# Minibinder variants against an Enterobacterales phage tail protein

The target is a phage tail protein from Enterobacterales, and the sequence shown may be a single domain of it.

Target sequence: MTEKYNLKALKAALLKSDEHVIEVPMFGTKTFIRRLKAAELQANEDGMKGAIESGDMNEAARLNVELLLSCFTTPDGNRIPAASLPTVDELLAAHDNPTLVEAISTVKRHAVGTLEDAEKN

Starting minibinder, 68 residues: SEEERKRAEAYRKFLLAVRLVEAKHGLRFSRKNVNTMRLVAASYDSESPEFVEQIQEVAELLVARLRQ

Computed backbone of the complex, before any changes:
């Protein structure tokens, strides 16, 4: 009795992903953030590098706020439509830098998986 | 709290890096430019030994842009 190795099922399984949603207090409220995928981090890093090298620090800063906004999900891990989120400009106008820096740092730490996170799991 | 202390230390390292570049070039960044660089710095690990150097590099690129 032999079972044929299903390469199509393997491909589907290898592409299946877990959003790794966690609950985090941000901006005075309960938020849920997903873990950014490698391609998303790479795109942000590439965009940031280009903006910094051209001296366009406003664009580099906006890319980080844009990345932050892309991380918010429902508790079930569903993406939130852009119309249901503030724009980058609205978020920048509503909050001070320490608040925004902390939020960006939080989503970046979740995305890279720190030693502290590994120890909790 | 320890979280507030860590944030204050990260900000101190950030400002040190910015002030070193200001002193090197004999200039002072505007408050807007410092705030913008701080948002960019959120991409870096403030506990990394390279953090201050990474911020200095960002500030140096801004100096180059302002002198165009």
């Amino acid at each position: 009795m032999t079972e044929k190795y299903n390469l199509k099922a393997l491909k589907a399984a290898l592409l299946k992903s877990d959003e790794h949603v966690i609950e985090v207090p941000m901006f005075g409220t309960k938020t849920f953030i997903r873990r950014l995928k490698a391609a998303e981090l790479q795109a942000n890093e590439d965009g940031m590098k280009g903006a910094i090298e051209s001296g366009d620090m406003n664009e580099a800063a906006r890319l980080n706020v844009e990345l932050l906004l892309s991380c918010f999900t429902t508790p079930d891990g569903n993406r939130i439509p852009a119309a249901s989120l503030p724009t980058v400009d609205e978020l920048l106008a509503a909050h001070d830098n320490p608040t925004l820096v902390e939020a960006i740092s939080t989503v970046k730490r979740h995305a890279v998986g720190t030693l502290e996170d590994a120890e909790k799991n | 709290s320890e979280e507030e202390r860590k944030r204050a230390e990260a900000y101190r390292k950030f400002l040190l890096a910015v002030r070193l570049v200001e002193a090197k070039h004999g200039l002072r960044f505007s408050r807007k430019n410092v705030n913008t660089m701080r948002l960019v710095a959120a991409s870096y690990d403030s506990e990394s030994p390279e953090f201050v150097e990474q911020i200095q590099e960002v500030a140096e690129l801004l100096v180059a842009r302002l002198r165009q």

The site is mostly helical. On one side, target Met48, Ile52, Met57, Ala60 and Ala61 form a hydrophobic patch, bordered by Asn64 and a short loop at Gly55. On the other lies the target helix bearing Asn97, Leu100, Val101 and Ile104. Binder helix 2 contacts both sides, helix 3 covers target Ile52 and Met57, and helix 1 reaches target Glu102.

All structures and outcomes here are computed with a structural model, so they are plausible but untested by experiment. Each design is made from and compared with the template, meaning the best design up to that point.

## S43R + Y44T

With S43R + Y44T, the design comes out far behind the starting template in the prediction. Binder Ser43 originally hydrogen-bonds to target Asn64, while Tyr44, in the loop after helix 2, only grazes target Ile52. The variant cannot be placed reliably on the target. Arginine may be too long for the space serine occupies, but the two mutations are not separated.

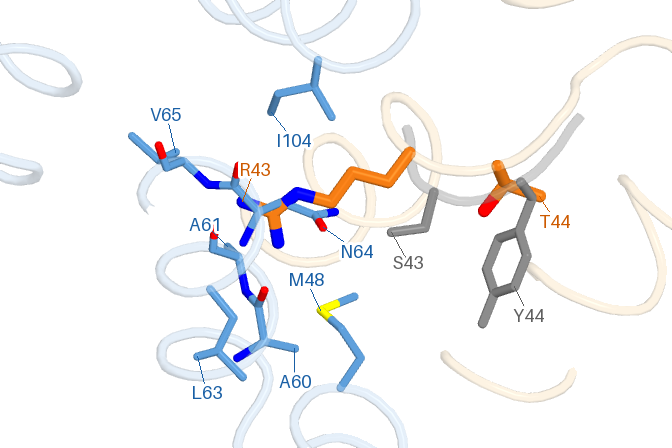
S43R + Y44T laid onto the template's pose near target Met48, Asn64 and Ile104, with old side chains gray, new ones orange and target residues blue. Here and below, any dashes link polar atoms that lie close in one sampled model; the discussion ignores those that don't recur across predictions.

## L39Q + S43E

Computed binding goes down sharply with L39Q + S43E. In the template, binder Leu39 on helix 2 rests against target Ala61, Asn97 and Leu100, and both its backbone and binder Ser43 hydrogen-bond to target Asn64. The model finds no dependable arrangement for the variant. Burying a polar amide and a charged carboxylate is probably costly, though either mutation could be responsible.

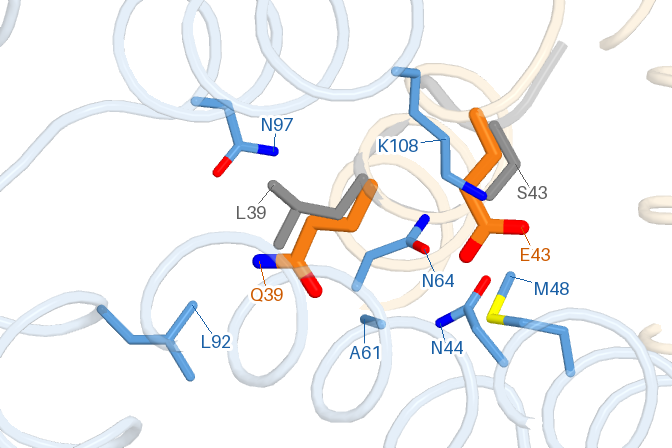
L39Q + S43E overlaid on the template's pose, with target Met48, Ala61, Asn64 and Asn97.

## R38E + R65K

R38E + R65K gives a far better predicted binder and becomes the template. On binder helix 2, Arg38 lies against target Pro98 and Val101. Glu38 keeps the Val101 contact and meets target Asn97, with which it forms a hydrogen bond. On helix 3, Lys65 stays against target Gly55 but lacks arginine's hydrogen bond to the target Ser54 backbone. The gain comes even though binder Glu3 now sits near the similarly charged target Glu102. The new bond to Asn97 is a plausible cause, but the credit belongs to the pair.

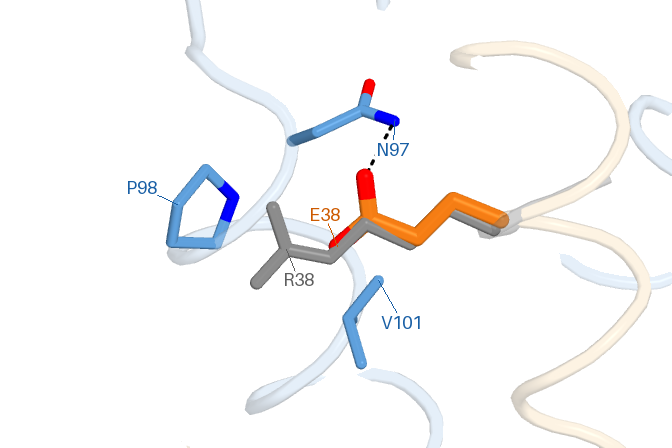
R38E beside target Asn97, Pro98 and Val101.

## L62M

L62M makes a poorer predicted binder. Leucine and methionine at this helix 3 position both touch target Met57, and binder Glu3 is no longer close to target Glu102, so the contacts do not explain the drop. The more flexible methionine may cost more to hold in place.

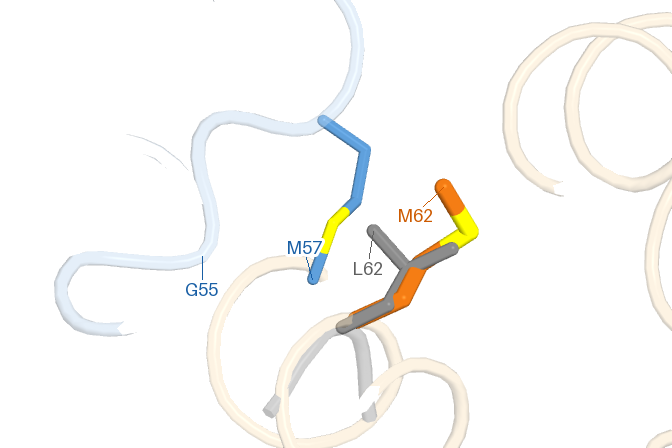
L62M with target Gly55 and Met57.

## L39H

The L39H design falls far behind in the prediction. Binder Leu39 fits between target Ala61, Asn97 and Leu100, whereas the histidine variant has no trustworthy placement. A flat, polar ring probably suits this largely nonpolar spot badly, which agrees with the earlier design containing Gln39.

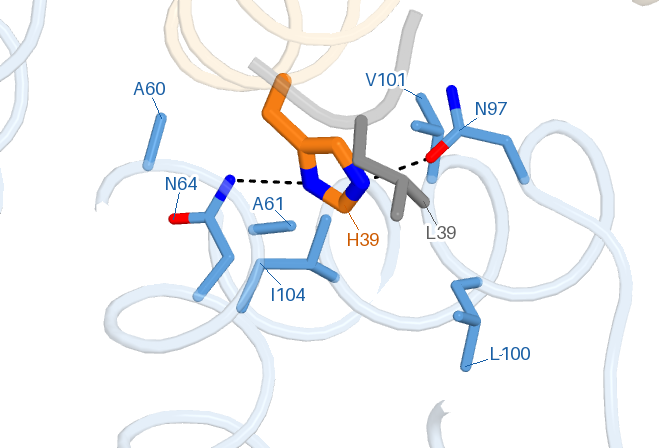
L39H among target Ala61, Asn64, Asn97 and Leu100.

## A42H

A42H sends computed binding steeply down. Binder Ala42, on helix 2, touches target Ile104 in this template, and with histidine the model cannot settle on a bound position. The likely reason is that the helices approach too closely here to admit a large ring.

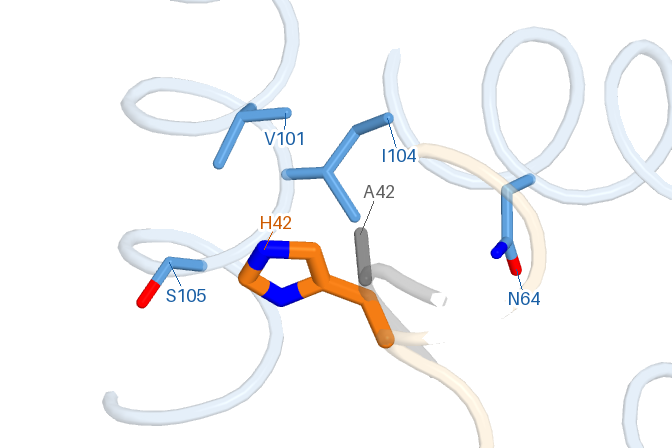
A42H near target Val101, Ile104 and Ser105.

## K65T

K65T yields a much poorer predicted binder. Threonine still touches target Gly55, as lysine does, but contacts change on binder helix 2: Val40 loses target Ile52, Met37 gains target Met57, and Ser43 meets target Lys108. A short, β-branched residue may weaken the end of helix 3 or alter how the binder sits, although the local contact does not account for so large a loss.

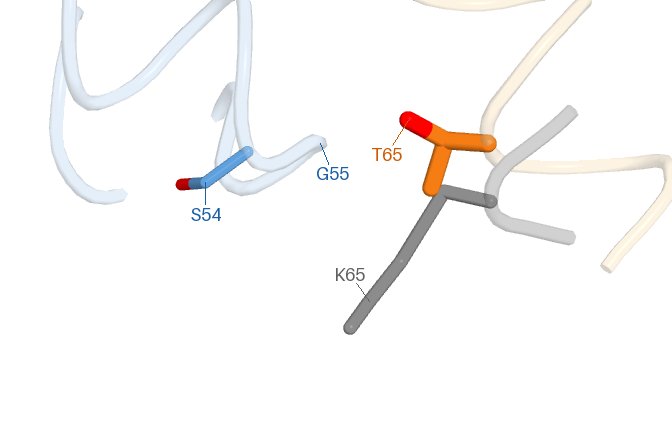
K65T next to target Ser54 and Gly55.

## T36N

Computed binding goes up with T36N, and the mutation is carried forward. Binder Thr36, on helix 2, contacts target Met57 and Asn58 and hydrogen-bonds to the latter. Asn36 gives up that bond, keeps both contacts and also reaches target Ala61. Nearby, binder Met37 gains target Met57 and binder Val40 gains target Met48. A closer fit over the hydrophobic patch seems to outweigh the lost bond. It may also help that binder Glu3 is no longer near target Glu102.

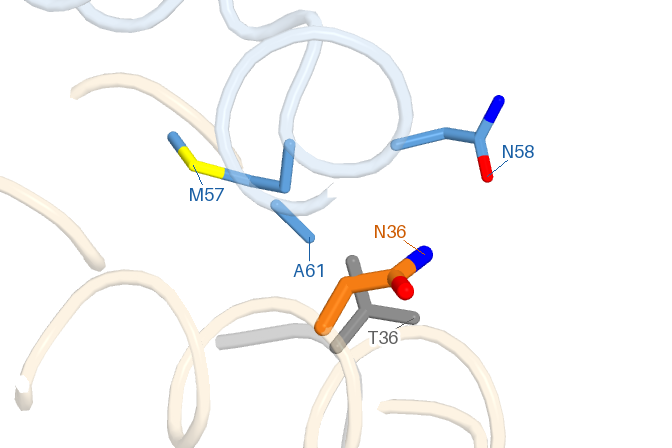
T36N with target Met57, Asn58 and Ala61.

## N35S

N35S leaves computed binding essentially unchanged, so the template keeps Asn35. This helix 2 residue lies against target Asn97 and makes a backbone hydrogen bond to it. Serine retains the backbone bond and trades the packing for a further hydrogen bond, apparently an even exchange.

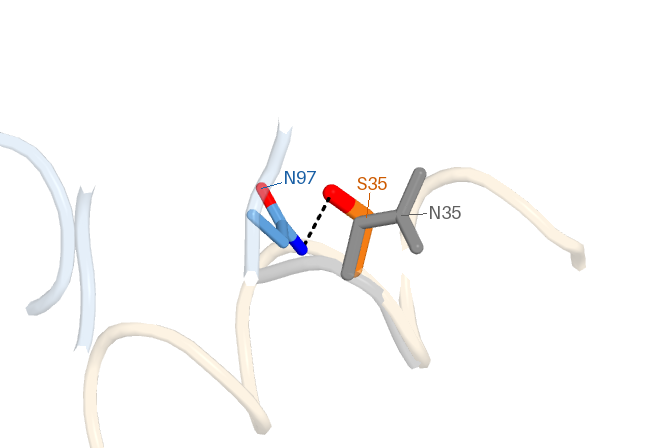
N35S beside target Asn97.

## L62A + K65Y

The L62A + K65Y design comes out behind in the prediction. On binder helix 3, Ala62 still touches target Met57, and Tyr65 extends the contact with target Gly55 to Asp56. However, binder Ala42 loses target Val101 and binder Val58 loses target Ile52. Reduced hydrophobic coverage may explain the result, which cannot be assigned to either mutation alone.

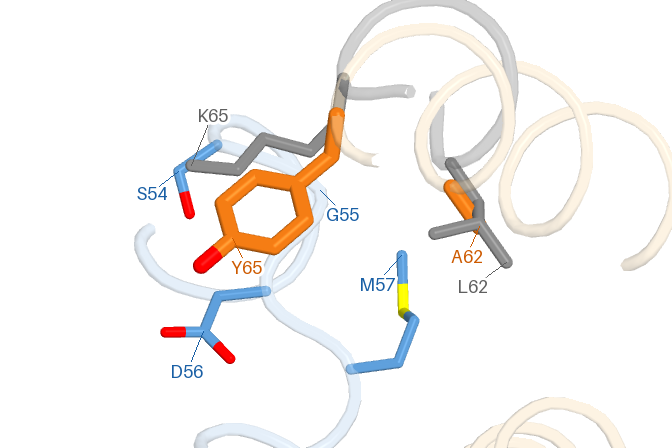
L62A + K65Y along target Ser54, Gly55, Asp56 and Met57.

## S43V

With S43V, computed binding goes down. In this template, binder Ser43 hydrogen-bonds to target Asn64 and Lys108. Valine instead leans on target Met48 and Asn64 and makes a backbone bond to Lys108. Binder Val40 and Ala42 gain backbone bonds to target Asn64 and Ser105 respectively, while Val40 loses target Ile52 and binder Asn35 sits less snugly against target Asn97. The additions apparently fail to make up for the serine hydroxyl and the lost packing.

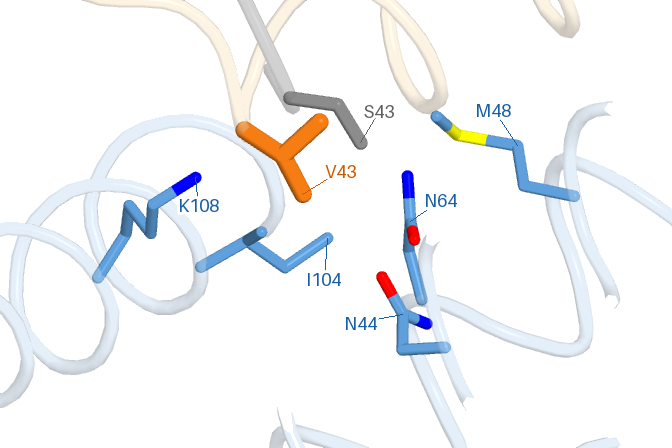
S43V among target Met48, Asn64 and Lys108.

## A42H on the Asn36 template

A42H, made on the template that carries Asn36, comes out far behind in the prediction. Binder Ala42 contacts target Val101 and Ile104, whereas His42 contacts Val101 and Ser105. The neighbouring binder Ser43 also loses its hydrogen bond to target Asn64. This suggests that the ring cannot fit where the methyl group does and disturbs the end of helix 2.

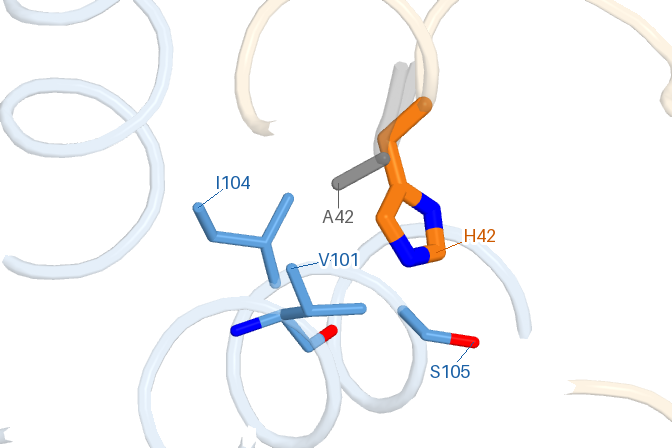
A42H with target Val101, Ile104 and Ser105.

## K65H

The K65H design is a poorer predicted binder. Histidine keeps lysine's contact with target Gly55, touches target Ser54 and hydrogen-bonds to its backbone, while binder Asn35 loses its packing against target Asn97. The added local contacts do not explain a decline. Taken with the threonine result, it suggests that a long, positively charged side chain suits this position.

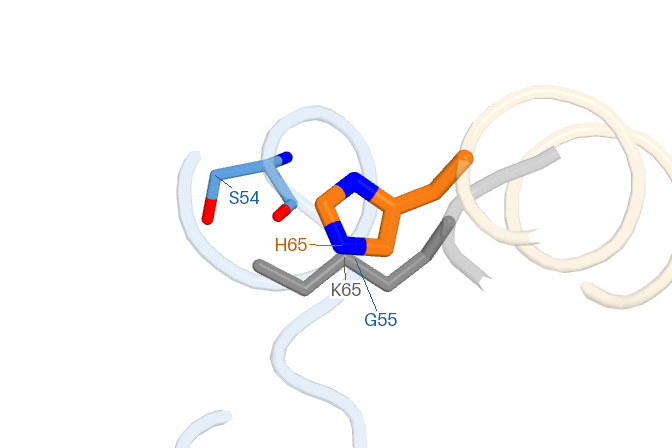
K65H beside target Ser54 and Gly55.

## L61H

L61H comes out ahead in the prediction and joins the template. Both leucine and histidine at this helix 3 position lie against target Ile52 and Glu53, so the contacts show no clear cause. Histidine may cover the isoleucine while offering a more polar neighbour to the glutamate.

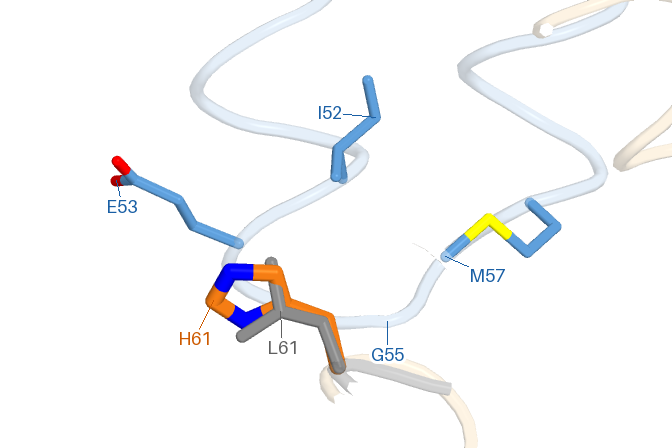
L61H near target Ile52, Glu53, Gly55 and Met57.

## R7E

The prediction puts R7E level with the template, and Arg7 is retained. On binder helix 1, arginine lies against target Glu102 and forms a salt bridge with it. Glutamate replaces that pairing with neighbouring negative charges. Since the reversal matters so little, the pair is probably screened by water.

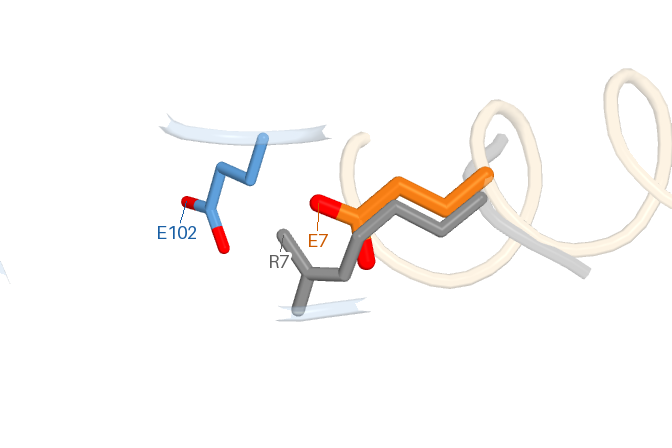
R7E opposite target Glu102.

## E38W

E38W lowers computed binding. Binder Glu38 touches target Asn97 and Val101 and hydrogen-bonds to Asn97, while tryptophan keeps only Val101. A polar partner for Asn97 appears to be worth more here than a large hydrophobic surface.

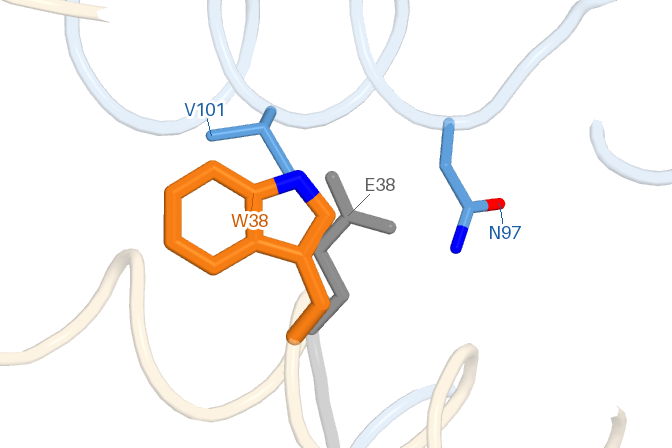
E38W with target Asn97 and Val101.

## N35D

Computed binding holds steady with N35D, which is not carried forward. Like asparagine, binder Asp35 rests against target Asn97 and makes the backbone hydrogen bond. Serine also preserves that bond, so the main chain seems to matter more than the choice among these small polar side chains.

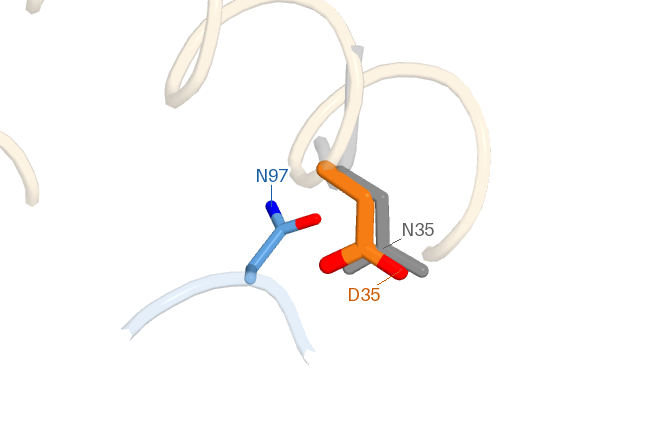
N35D next to target Asn97.

## S43N + L62Y

S43N + L62Y produces a far poorer predicted binder. Binder Asn43 keeps the hydrogen bonds to target Asn64 and Lys108 and adds contact with target Met48. Binder Tyr62 touches target Met57, as leucine does. Elsewhere, binder Glu38 loses target Val101 and binder Val40 loses target Ala61. Both new side chains are larger, and either might ease helix 2 out of its close fit.

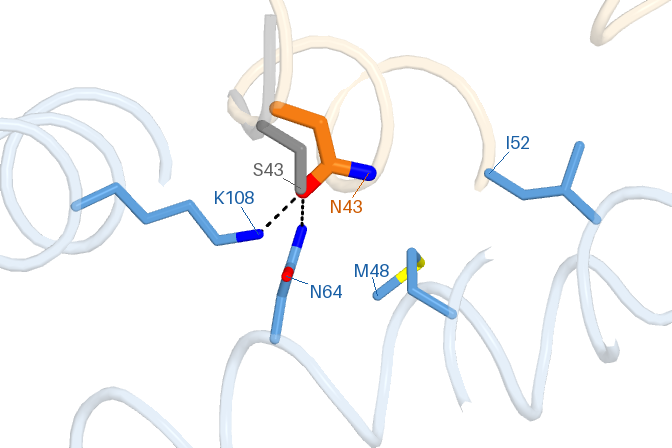
S43N among target Met48, Ile52, Asn64 and Lys108.

## A42P + K65R

A42P + K65R roughly ties with the template in the prediction, and neither mutation is kept. Binder Pro42 retains alanine's contacts with target Val101 and Ile104. Binder Arg65 keeps target Gly55 and adds contact with Asp56 and a hydrogen bond to the Ser54 backbone, while binder Val40 loses target Ala61. Proline usually strains a helix, but it is compact and may be tolerated near the end of this one. A cost from one mutation could also mask a gain from the other.

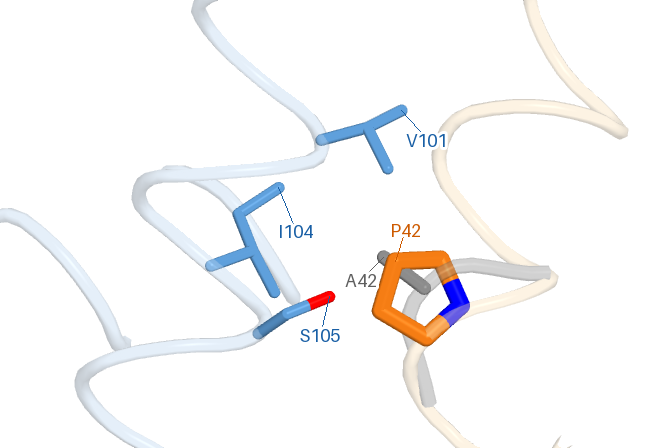
A42P beside target Val101, Ile104 and Ser105.

## T36N + R38E + L61H + R65K

The best design of the series carries T36N + R38E + L61H + R65K. It is a far better predicted binder than the starting design, and its interface is modelled with confidence.

Final sequence: SEEERKRAEAYRKFLLAVRLVEAKHGLRFSRKNVNNMELVAASYDSESPEFVEQIQEVAEHLVAKLRQ

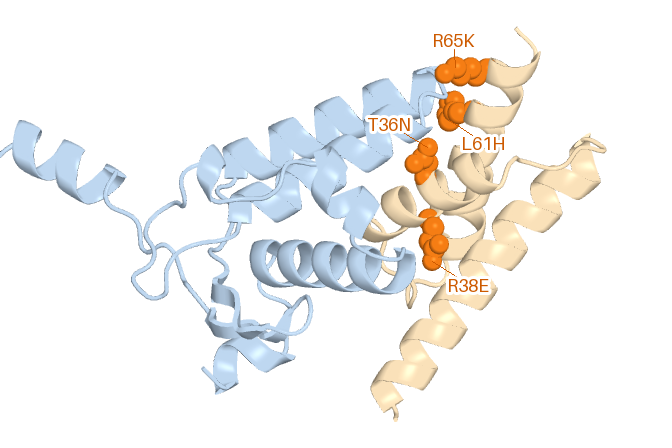
The whole complex, with the target pale blue, the binder pale orange and the side chains of T36N + R38E + L61H + R65K as orange spheres.

## What the predictions favor against this target

Binder helix 2 carries most of the interface. The predictions favor leucine at binder position 39, between target Ala61 and Leu100, and a compact residue such as alanine at 42, against target Val101 and Ile104. Binder Val40 covers the hydrophobic patch, though it is not varied. Around this core, the preferred binder residues are polar: asparagine at 36 against target Met57, Asn58 and Ala61, glutamate at 38 bonding to target Asn97, and serine at 43 bonding to target Asn64 and Lys108.

On helix 3, the predictions favor histidine at 61 beside target Ile52 and Glu53, leucine at 62 on target Met57, and a long basic residue at 65, lysine or possibly arginine, by the target's Gly55 loop. Binder position 35 accepts several small polar residues, and position 7 tolerates a charge reversal.

The predictions argue against polar replacements for binder Leu39, bulky rings at 38 or 42, side chains larger than serine at 43, methionine at 62, and threonine or histidine at 65. Extra hydrogen bonds alone do not reliably raise computed binding, and preserving the close fit of helix 2 appears to matter more.